The surface of ZapA that this antibody covered was a run of helix joined to a basic loop, with a second stretch of helix alongside. ZapA is a bacterial cell division protein, here from Gammaproteobacteria. Everything below about structure or binding was computed, and none of it was measured.

Target, ZapA: MSQPLTVSLRILDKEYQVACPPEERYNLEEAARHLDATMRDIRNRGKVIGLERIAVMAALNISHEMLISKRQQQQLSGEQQQQINELNQRLDQALARQQE

Starting antibody, heavy chain (HC) and light chain (LC) variable domains: VH: EVKLHQSGAELVNPGASVKISCKAPGYFLAFFAIEWVKQRPGHGLEWIGEILLDDGDTNYNEKFKDKATFTADTSSNTAYMQLSSLTSDDSAVYYCAKLHKGYWGQGTTVTVSS VL: DIELTQSPSSMYASLGERVTITCKASQDVEGFLNWFQQKPGKSPKTLIYHADLLADGVPSRFSGSGSGQDYSLIISSLEFEDMGIYYCLQSFNGLSTFGGGTKLELK

The predicted pose of the binder on its target:
Amino acid sequence: MSQPLTVSLRILDKEYQVACPPEERYNLEEAARHLDATMRDIRNRGKVIGLERIAVMAALNISHEMLISKRQQQQLSGEQQQQINELNQRLDQALARQQE
Amino acid sequence: EVKLHQSGAELVNPGASVKISCKAPGYFLAFFAIEWVKQRPGHGLEWIGEILLDDGDTNYNEKFKDKATFTADTSSNTAYMQLSSLTSDDSAVYYCAKLHKGYWGQGTTVTVSS
Amino acid sequence: DIELTQSPSSMYASLGERVTITCKASQDVEGFLNWFQQKPGKSPKTLIYHADLLADGVPSRFSGSGSGQDYSLIISSLEFEDMGIYYCLQSFNGLSTFGGGTKLELK
């Protein structure tokens, strides 16, 4: 198990120190850039004032996107499983014909 | 997958108006804008403006301020763009998009004839 | 209005070549800059948002960089499927502007 790093993240012009395993540093920094981008979009529109409100709205937007992505992934997995089942049926039929 | 679905192609007379719909299925949270983009044949992309679905607030490119009008129906998650006083220069493909997140409608072709 | 100047307006490149397209804004757009790819008869496709964030499903050979007024789209190793027209867009202060486009053709 790797010793944790302290990673410095800049989100909405503020610095945060976050501990993470070294192997996760890239993923953490990518997540921070995505959060920062979402929070900057909300601030840029000028309708939400205050860091807490901007952060809550960013979290809602990111959560919404995650739930949509999860639903789409579940649909794809179901379609792939059906294709696998159909291939297995064809293989079973081919193997049965060889035994005849 | 999040998809924007636009109304079909329009063939209209000069001077008429047309209203294009853009359906955004699912739940859109606050501070998402639906943006409208024009592309004439053989030309680049032009930003027309945007409407925020939560409160109906709008921003227009000055070039299109007297041409385009945006509305939205939050109960159906649908945005609309009305183009008025159509001329041949308005013949184009019109896209709705969520440009900050990269979702694009399929485009609506408007052809202004004589 | 914030003007975006894309360079070059068109270019030829070979497969495997590193391609750089630039977009210069008339003022600081604070990283509110997106890149799109459009193939004939198709809707545009988002490649990069917020200057350097890769959109879902876009190959890792695409990257973005820049800040302030100067932004770049980079294709590290050109592929056949990368032919098309590339646009930048700024969205600072709620009034967006597209660049003029860059047509990328196979040499």

Residues are numbered sequentially along each chain, not by an antibody scheme. In the starting model, LC lay over the helix around target R33, H34, A37, D41 and N44. HC covered the loop residues R45, K47 and V48 and reached the second helical stretch at M57, N61, H64 and E65. The charges were complementary: HC E50 formed a salt bridge with target R45, and HC D55 and D57 did the same with target K47. HC F31 sat in a nonpolar area that included target I42, V48 and M57. This design was the first baseline.

The first variant carried two replacements, HC H100F in CDR-H3 and LC L53F in CDR-L2. H100 had only grazed target D41 and R45, while L53 had packed against R33. In this binder, the pair was predicted to boost binding, and both replacements entered the baseline. F100 now lay on target A37, T38 and D41, and F53 covered R33, H34 and A37. HC L52 also gained contact with R45, although LC H50 lost D41. The added aromatic surface probably helped, but the two changes were never separated.

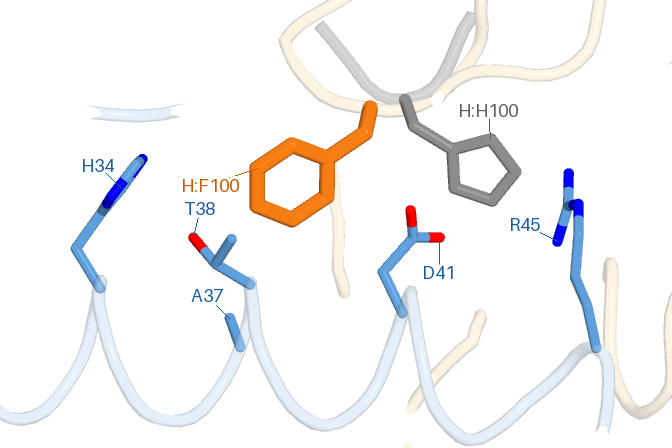
Close-up of HC H100F near target H34, A37, T38, D41 and R45, with the old side chain in gray, the new one in orange and the target's residues in blue. These views use one predicted model apiece and draw its polar contacts as dashes; the discussion ignores those that don't recur across predictions.

Next came HC A33G in CDR-H1 together with HC L52I in CDR-H2. A33 had been only marginally near target R45, whereas L52 packed on both R45 and K47. Note on A33G with L52I: binding was predicted to go down, so the baseline stood. I52 still packed on R45 and K47, and G33 made no lasting contact. Elsewhere, LC F53 lost A37, and the backbone H-bonds from LC S91 and N93 to target N44 disappeared. The contacts at the two altered positions do not explain the drop.

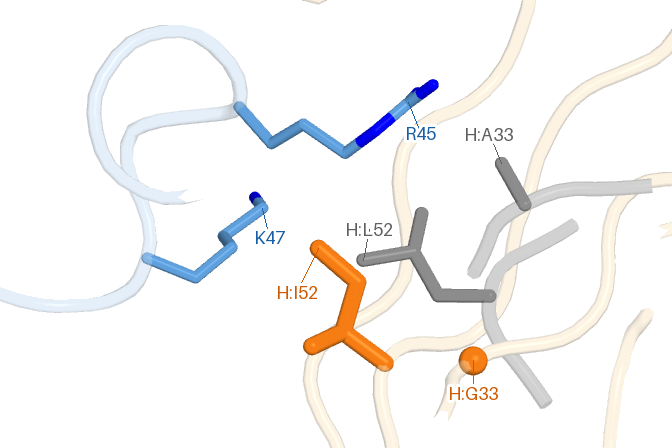
Close-up of HC L52I and A33G, with target R45 and K47.

Another variant paired HC F31L in CDR-H1 with LC Y49H in the framework. F31 had packed on target M57 and L60, and Y49 had formed an H-bond with target H34. The binder was altered by both replacements, and its grip on the target was thereby predicted to be greatly loosened; the baseline was retained. Neither L31 nor H49 held a steady contact, and HC F100 lost A37 and T38. New H-bonds from the backbone of LC E30 to target R40 and from LC H50 to D41 did not compensate. Loss of aromatic surface at position 31 may have contributed, but Y49H shares the blame.

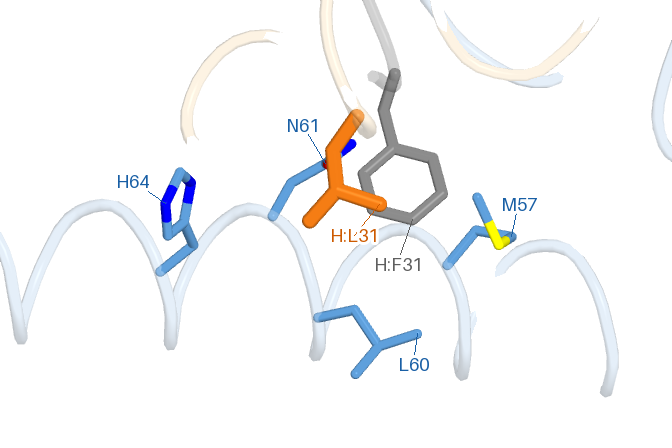
Close-up of HC F31L, with target M57, L60, N61 and H64.

HC L99F changed a CDR-H3 residue that had no steady contact with the target. In this binder, L99F was predicted to boost binding, and it joined the baseline. F99 did not touch the target steadily either. HC L29 gained N61 and H64, while HC F28 lost H64. The direct contacts therefore leave the gain unexplained; the larger ring may have acted through the binder's own packing.

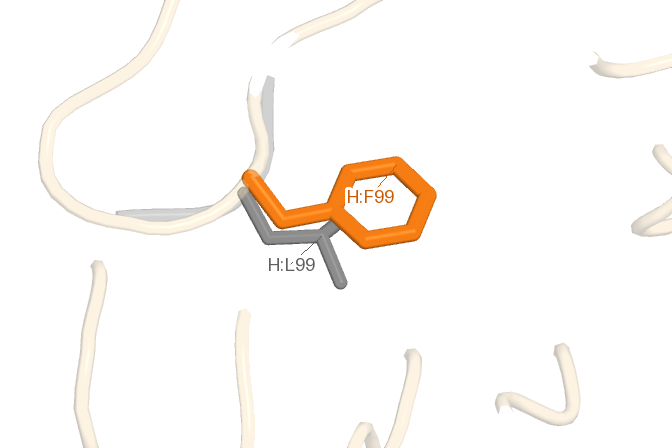
Close-up of HC L99F, with no target residue close enough to be drawn.

HC Y27R replaced a CDR-H1 tyrosine that packed on target H64 and I68. Note on Y27R: binding was predicted to stay about where it was, and the baseline kept Y27. R27 came only marginally near H64 and no longer packed on I68. The tyrosine's packing was probably a minor contribution, since losing it cost little in the model.

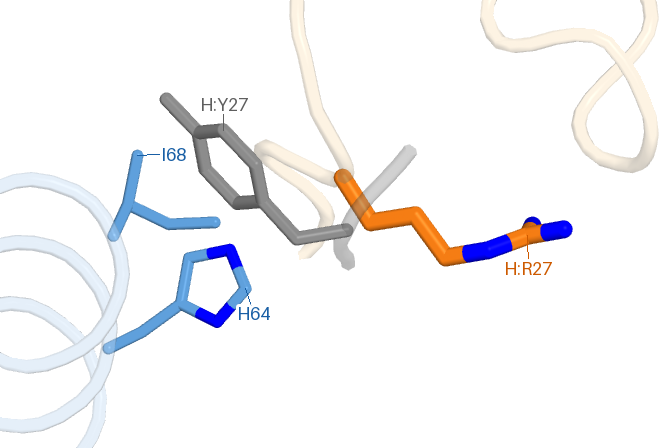
Close-up of HC Y27R, with target H64 and I68.

LC F92S altered a CDR-L3 residue that sat at the fringe of target N44. The binder was altered by F92S, and its grip was thereby predicted to be loosened, leaving the baseline as it was. S92 had no lasting contact. HC L29 lost N61, LC F53 lost A37, and the backbone H-bond from LC S91 to N44 was gone. A small polar side chain probably could not replace the nonpolar bulk of phenylalanine.

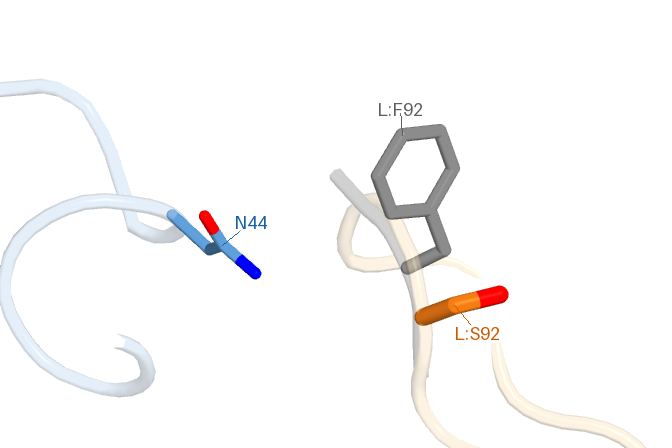
Close-up of LC F92S, with target N44.

LC F32L, in CDR-L1, replaced a phenylalanine that packed on target R40, D41 and N44. In this binder, F32L was predicted to reduce binding, and F32 stayed in the baseline. L32 packed on N44 alone. LC H50 regained D41, but LC Y49 lost both its H-bond and its packing with H34. Leucine's lack of an aromatic ring likely explains the narrower coverage.

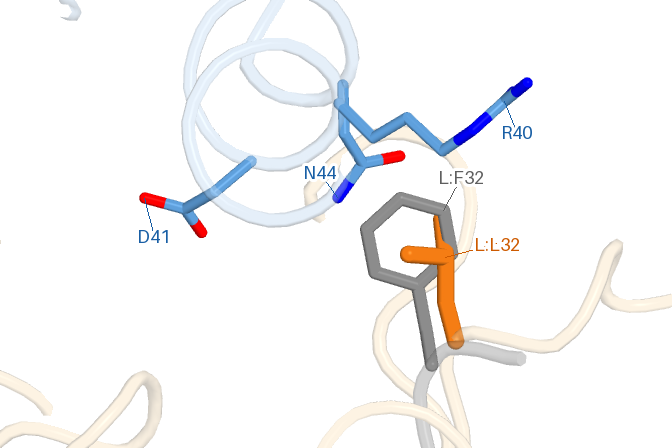
Close-up of LC F32L, with target R40, D41 and N44.

Two CDR-H3 lysines were then replaced together, as HC K98G and HC K101P. K98 had no steady contact with the target, while K101 packed on target E65 and formed a salt bridge with it. Note on K98G with K101P: binding was predicted to go down, and the baseline did not change. G98 still touched nothing, and P101 only skirted E65. Proline has no charge to offer the glutamate, a likely reason for the loss, though K98G could have contributed.

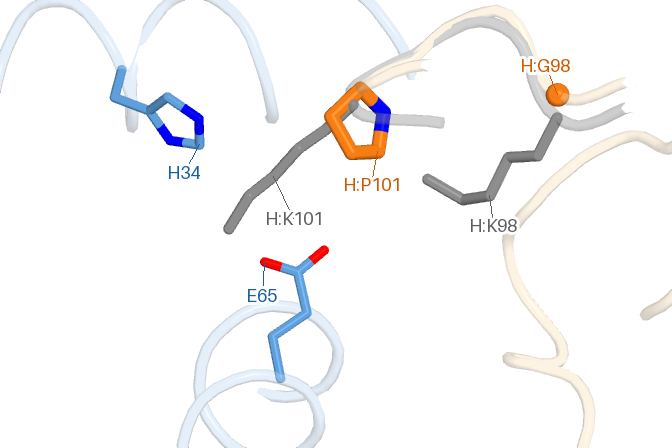
Close-up of HC K101P and K98G, with target H34 and E65.

LC F53A returned to the CDR-L2 position where F53 packed on target R33, H34 and A37. The binder was altered by F53A, and its grip was thereby predicted to be loosened; F53 remained in the baseline. A53 had no steady contact. LC Y49 lost its H-bond and packing with H34, and HC Y27 lost I68, while HC K101 gained an H-bond and packing with H34. Alanine is probably too small to cover this part of the helix.

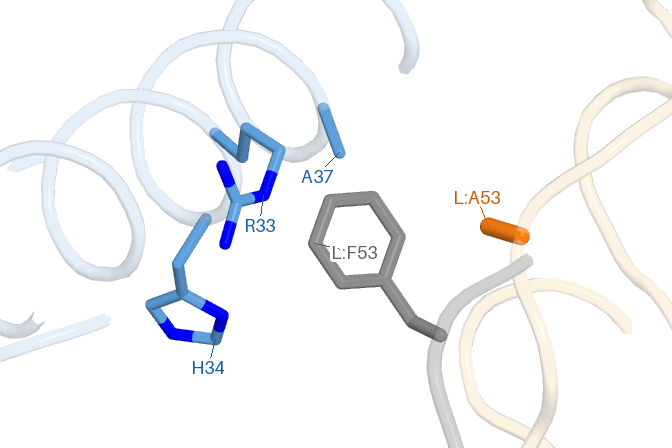
Close-up of LC F53A, with target R33, H34 and A37.

HC L52Q tested the CDR-H2 leucine that packed on target R45 and K47. In this binder, L52Q was predicted to reduce binding, so L52 was kept in the baseline. Q52 packed on K47 but not R45, and HC L29 lost N61. A polar, uncharged side chain likely gave up nonpolar contact without adding a charge to pair with these basic residues.

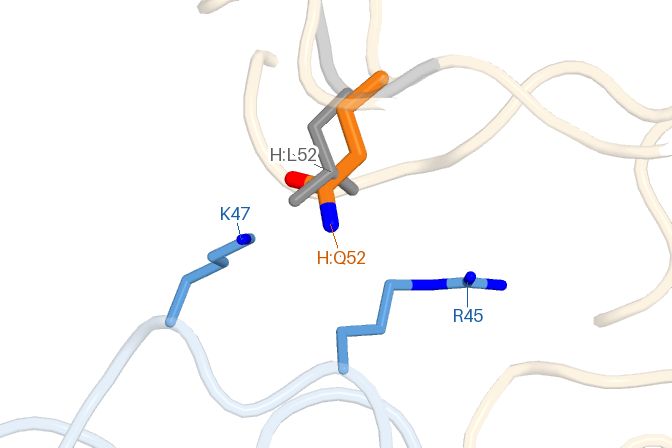
Close-up of HC L52Q, with target R45 and K47.

Two tryptophans were introduced at once, HC F28W in CDR-H1 and LC F53W in CDR-L2. F28 had been marginally near target H64, and F53 packed on R33, H34 and A37. Note on F28W with F53W: binding was predicted to go down, and neither entered the baseline. W28 stayed at the edge of H64, while W53 kept R33 and H34 but lost A37. LC Y49 also lost its H-bond and packing with H34. Tryptophan's extra size may have suited position 53 poorly, but the effects were not separated.

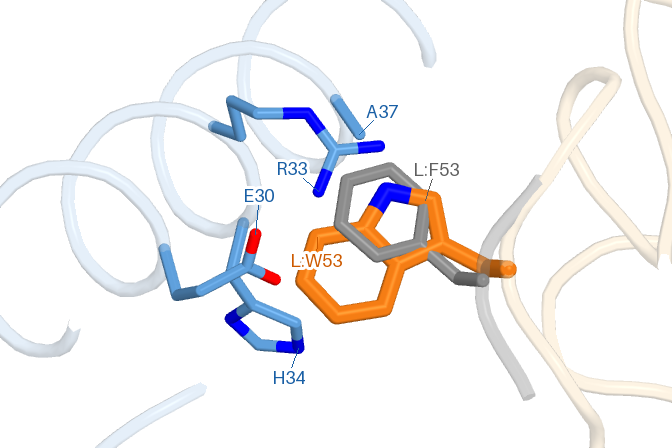
Close-up of LC F53W, with target E30, R33, H34 and A37.

LC F53I placed a branched, non-aromatic side chain at the same CDR-L2 position, where F53 still packed on target R33, H34 and A37. The binder was altered by F53I, and its grip was thereby predicted to be loosened; the baseline held on to F53. I53 was left with only marginal proximity to R33 and A37, and LC Y49 no longer packed on H34. Isoleucine is nonpolar but lacks the flat ring, which probably limited its coverage.

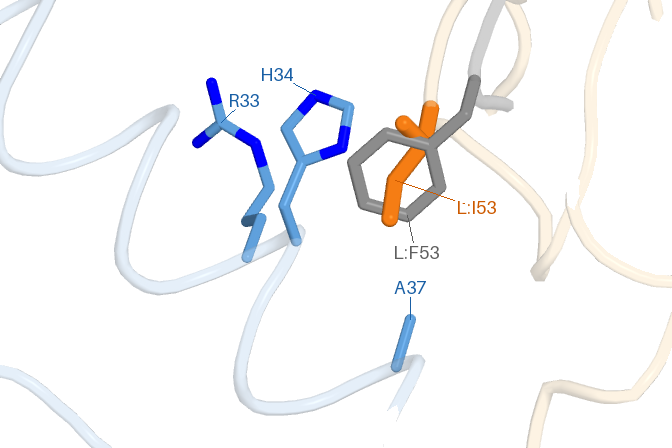
Close-up of LC F53I, with target R33, H34 and A37.

HC D55E and HC D57G were made together in CDR-H2. Both aspartates had formed salt bridges with target K47, and D57 also packed on it. In this binder, the pair was predicted to leave binding about unaltered, and the baseline kept both aspartates. E55 formed a salt bridge with target R53 instead, G57 had no steady contact, and HC L29 lost N61. The new charge pairing may have offset the loss at K47.

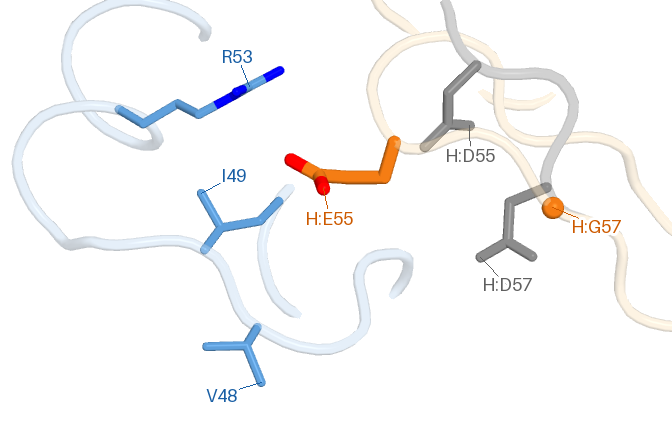
Close-up of HC D55E and D57G, with the old binder laid onto the new pose and target V48, I49 and R53 shown.

LC F92L revisited the CDR-L3 phenylalanine at the fringe of target N44. Note on F92L: binding was predicted to go up, and L92 became part of the baseline. L92 was no closer to N44 than F92 had been. HC F28 gained H64 and HC E50 gained packing on R45, while HC L29 lost N61. Leucine kept the site nonpolar with less bulk, which may have suited the loop, though the direct contacts do not show why it improved on phenylalanine.

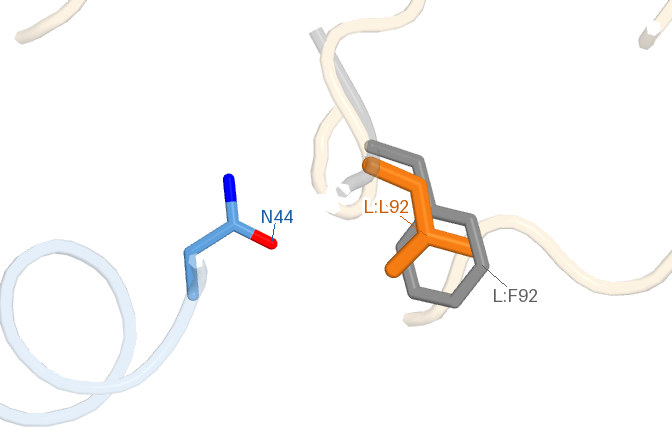
Close-up of LC F92L, with target N44.

HC K101A changed the CDR-H3 lysine on its own, removing the side chain that formed a salt bridge with target E65. The binder was altered by K101A, and its grip was thereby predicted to be greatly loosened; the baseline retained K101. A101 made no steady contact. Loss of the positive charge opposite E65 is the likely reason.

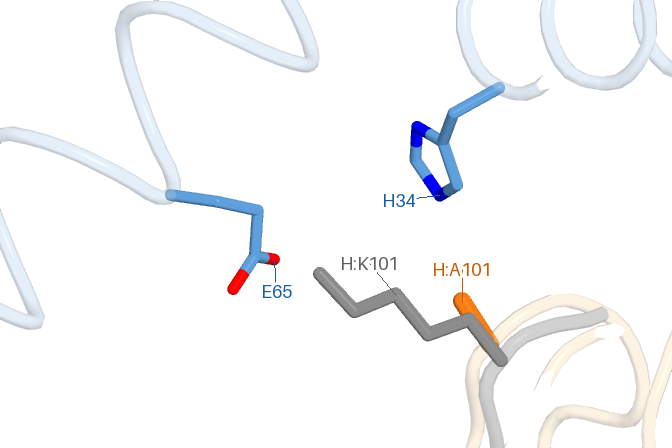
Close-up of HC K101A, with target H34 and E65.

HC L52P brought another side chain to the CDR-H2 site where L52 packed on target R45 and K47. In this binder, L52P was predicted to reduce binding, and the baseline was unchanged. P52 was only marginally near K47. HC F28 lost H64, and HC E50 lost its packing on R45. Proline's smaller, more rigid side chain probably covered less of the two basic residues.

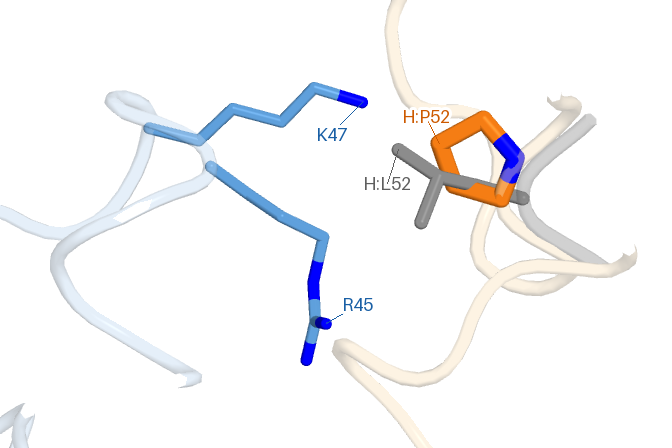
Close-up of HC L52P, with target R45 and K47.

LC N93A trimmed a CDR-L3 residue whose backbone formed an H-bond with target N44. Note on N93A: binding was predicted to stay about the same, and N93 remained in the baseline. The backbone H-bond to N44 persisted. HC L29 gained N61, and HC A30 gained packing on M57 and a backbone H-bond to N61. The result fits a side chain that contributed little, since the contact came from the backbone.

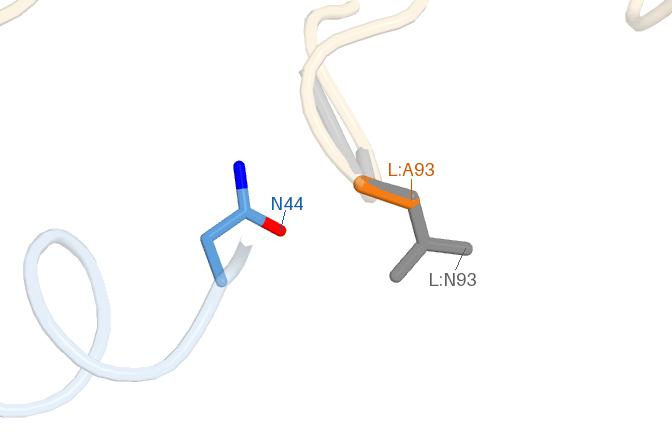
Close-up of LC N93A, with target N44.

LC F53S in CDR-L2 was combined with LC S96G in CDR-L3. F53 packed on target R33, H34 and A37, whereas S96 had no steady contact. The binder was altered by both replacements, and its grip was thereby predicted to be greatly loosened, so neither was adopted. S53 and G96 lacked steady contacts. HC E50 lost its packing on R45, LC F32 lost D41, and LC Y49 lost its H-bond to H34, while HC K101 gained an H-bond and packing with H34. Serine is small and polar, a poor substitute for an aromatic ring, although S96G may have added to the loss.

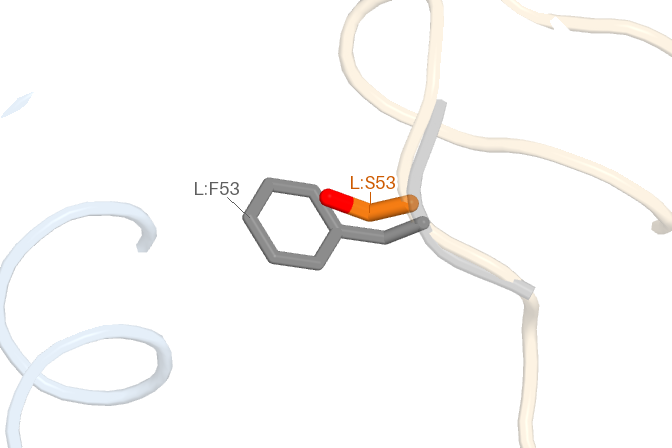
Close-up of LC F53S, with the old binder laid onto the new pose and no target residue close enough to be drawn.

The last baseline was the overall best, predicted to bind far better than the starting antibody, with moderate confidence in its modelled interface. It carried HC L99F and H100F and LC L53F and F92L.

Final antibody: VH: EVKLHQSGAELVNPGASVKISCKAPGYFLAFFAIEWVKQRPGHGLEWIGEILLDDGDTNYNEKFKDKATFTADTSSNTAYMQLSSLTSDDSAVYYCAKFFKGYWGQGTTVTVSS VL: DIELTQSPSSMYASLGERVTITCKASQDVEGFLNWFQQKPGKSPKTLIYHADFLADGVPSRFSGSGSGQDYSLIISSLEFEDMGIYYCLQSLNGLSTFGGGTKLELK

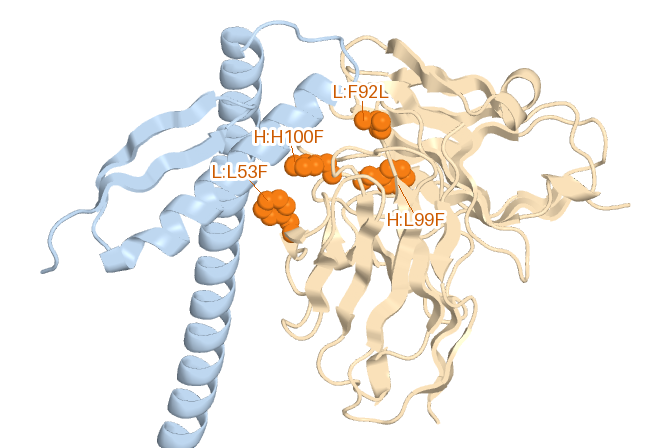
The whole final complex, with the target in pale blue, the binder in pale orange and the side chains that differ from the start as orange spheres.

For this surface of ZapA, the predictions favor an aromatic side chain of phenylalanine's size at LC 53, over target R33, H34 and A37. Alanine and isoleucine were each predicted to be worse there; tryptophan and serine also fared worse, but alongside other changes. LC F32 is favored over leucine across R40, D41 and N44. At LC 92, the predictions favor leucine over phenylalanine and disfavor serine.

On HC, they favor leucine at 52 against R45 and K47, with glutamine and proline both disfavored and isoleucine doubtful because it was tested with A33G. Lysine at 101, facing E65, is strongly favored over alanine. Phenylalanine at 99 is favored too, without a clear contact to explain it, and phenylalanine at 100 looks promising over A37, T38 and D41, though it was tested only with L53F. Keeping HC F31 near M57 and LC Y49 near H34 seems prudent, but their replacements were tested only together.

Acidic residues in CDR-H2 suit the basic loop, yet the exact arrangement at HC 55 and 57 appears flexible. HC Y27 and the side chain of LC N93 also look tolerant of change. Above all, the predictions advise against shrinking the aromatic contact at LC 53 or removing the positive charge at HC 101.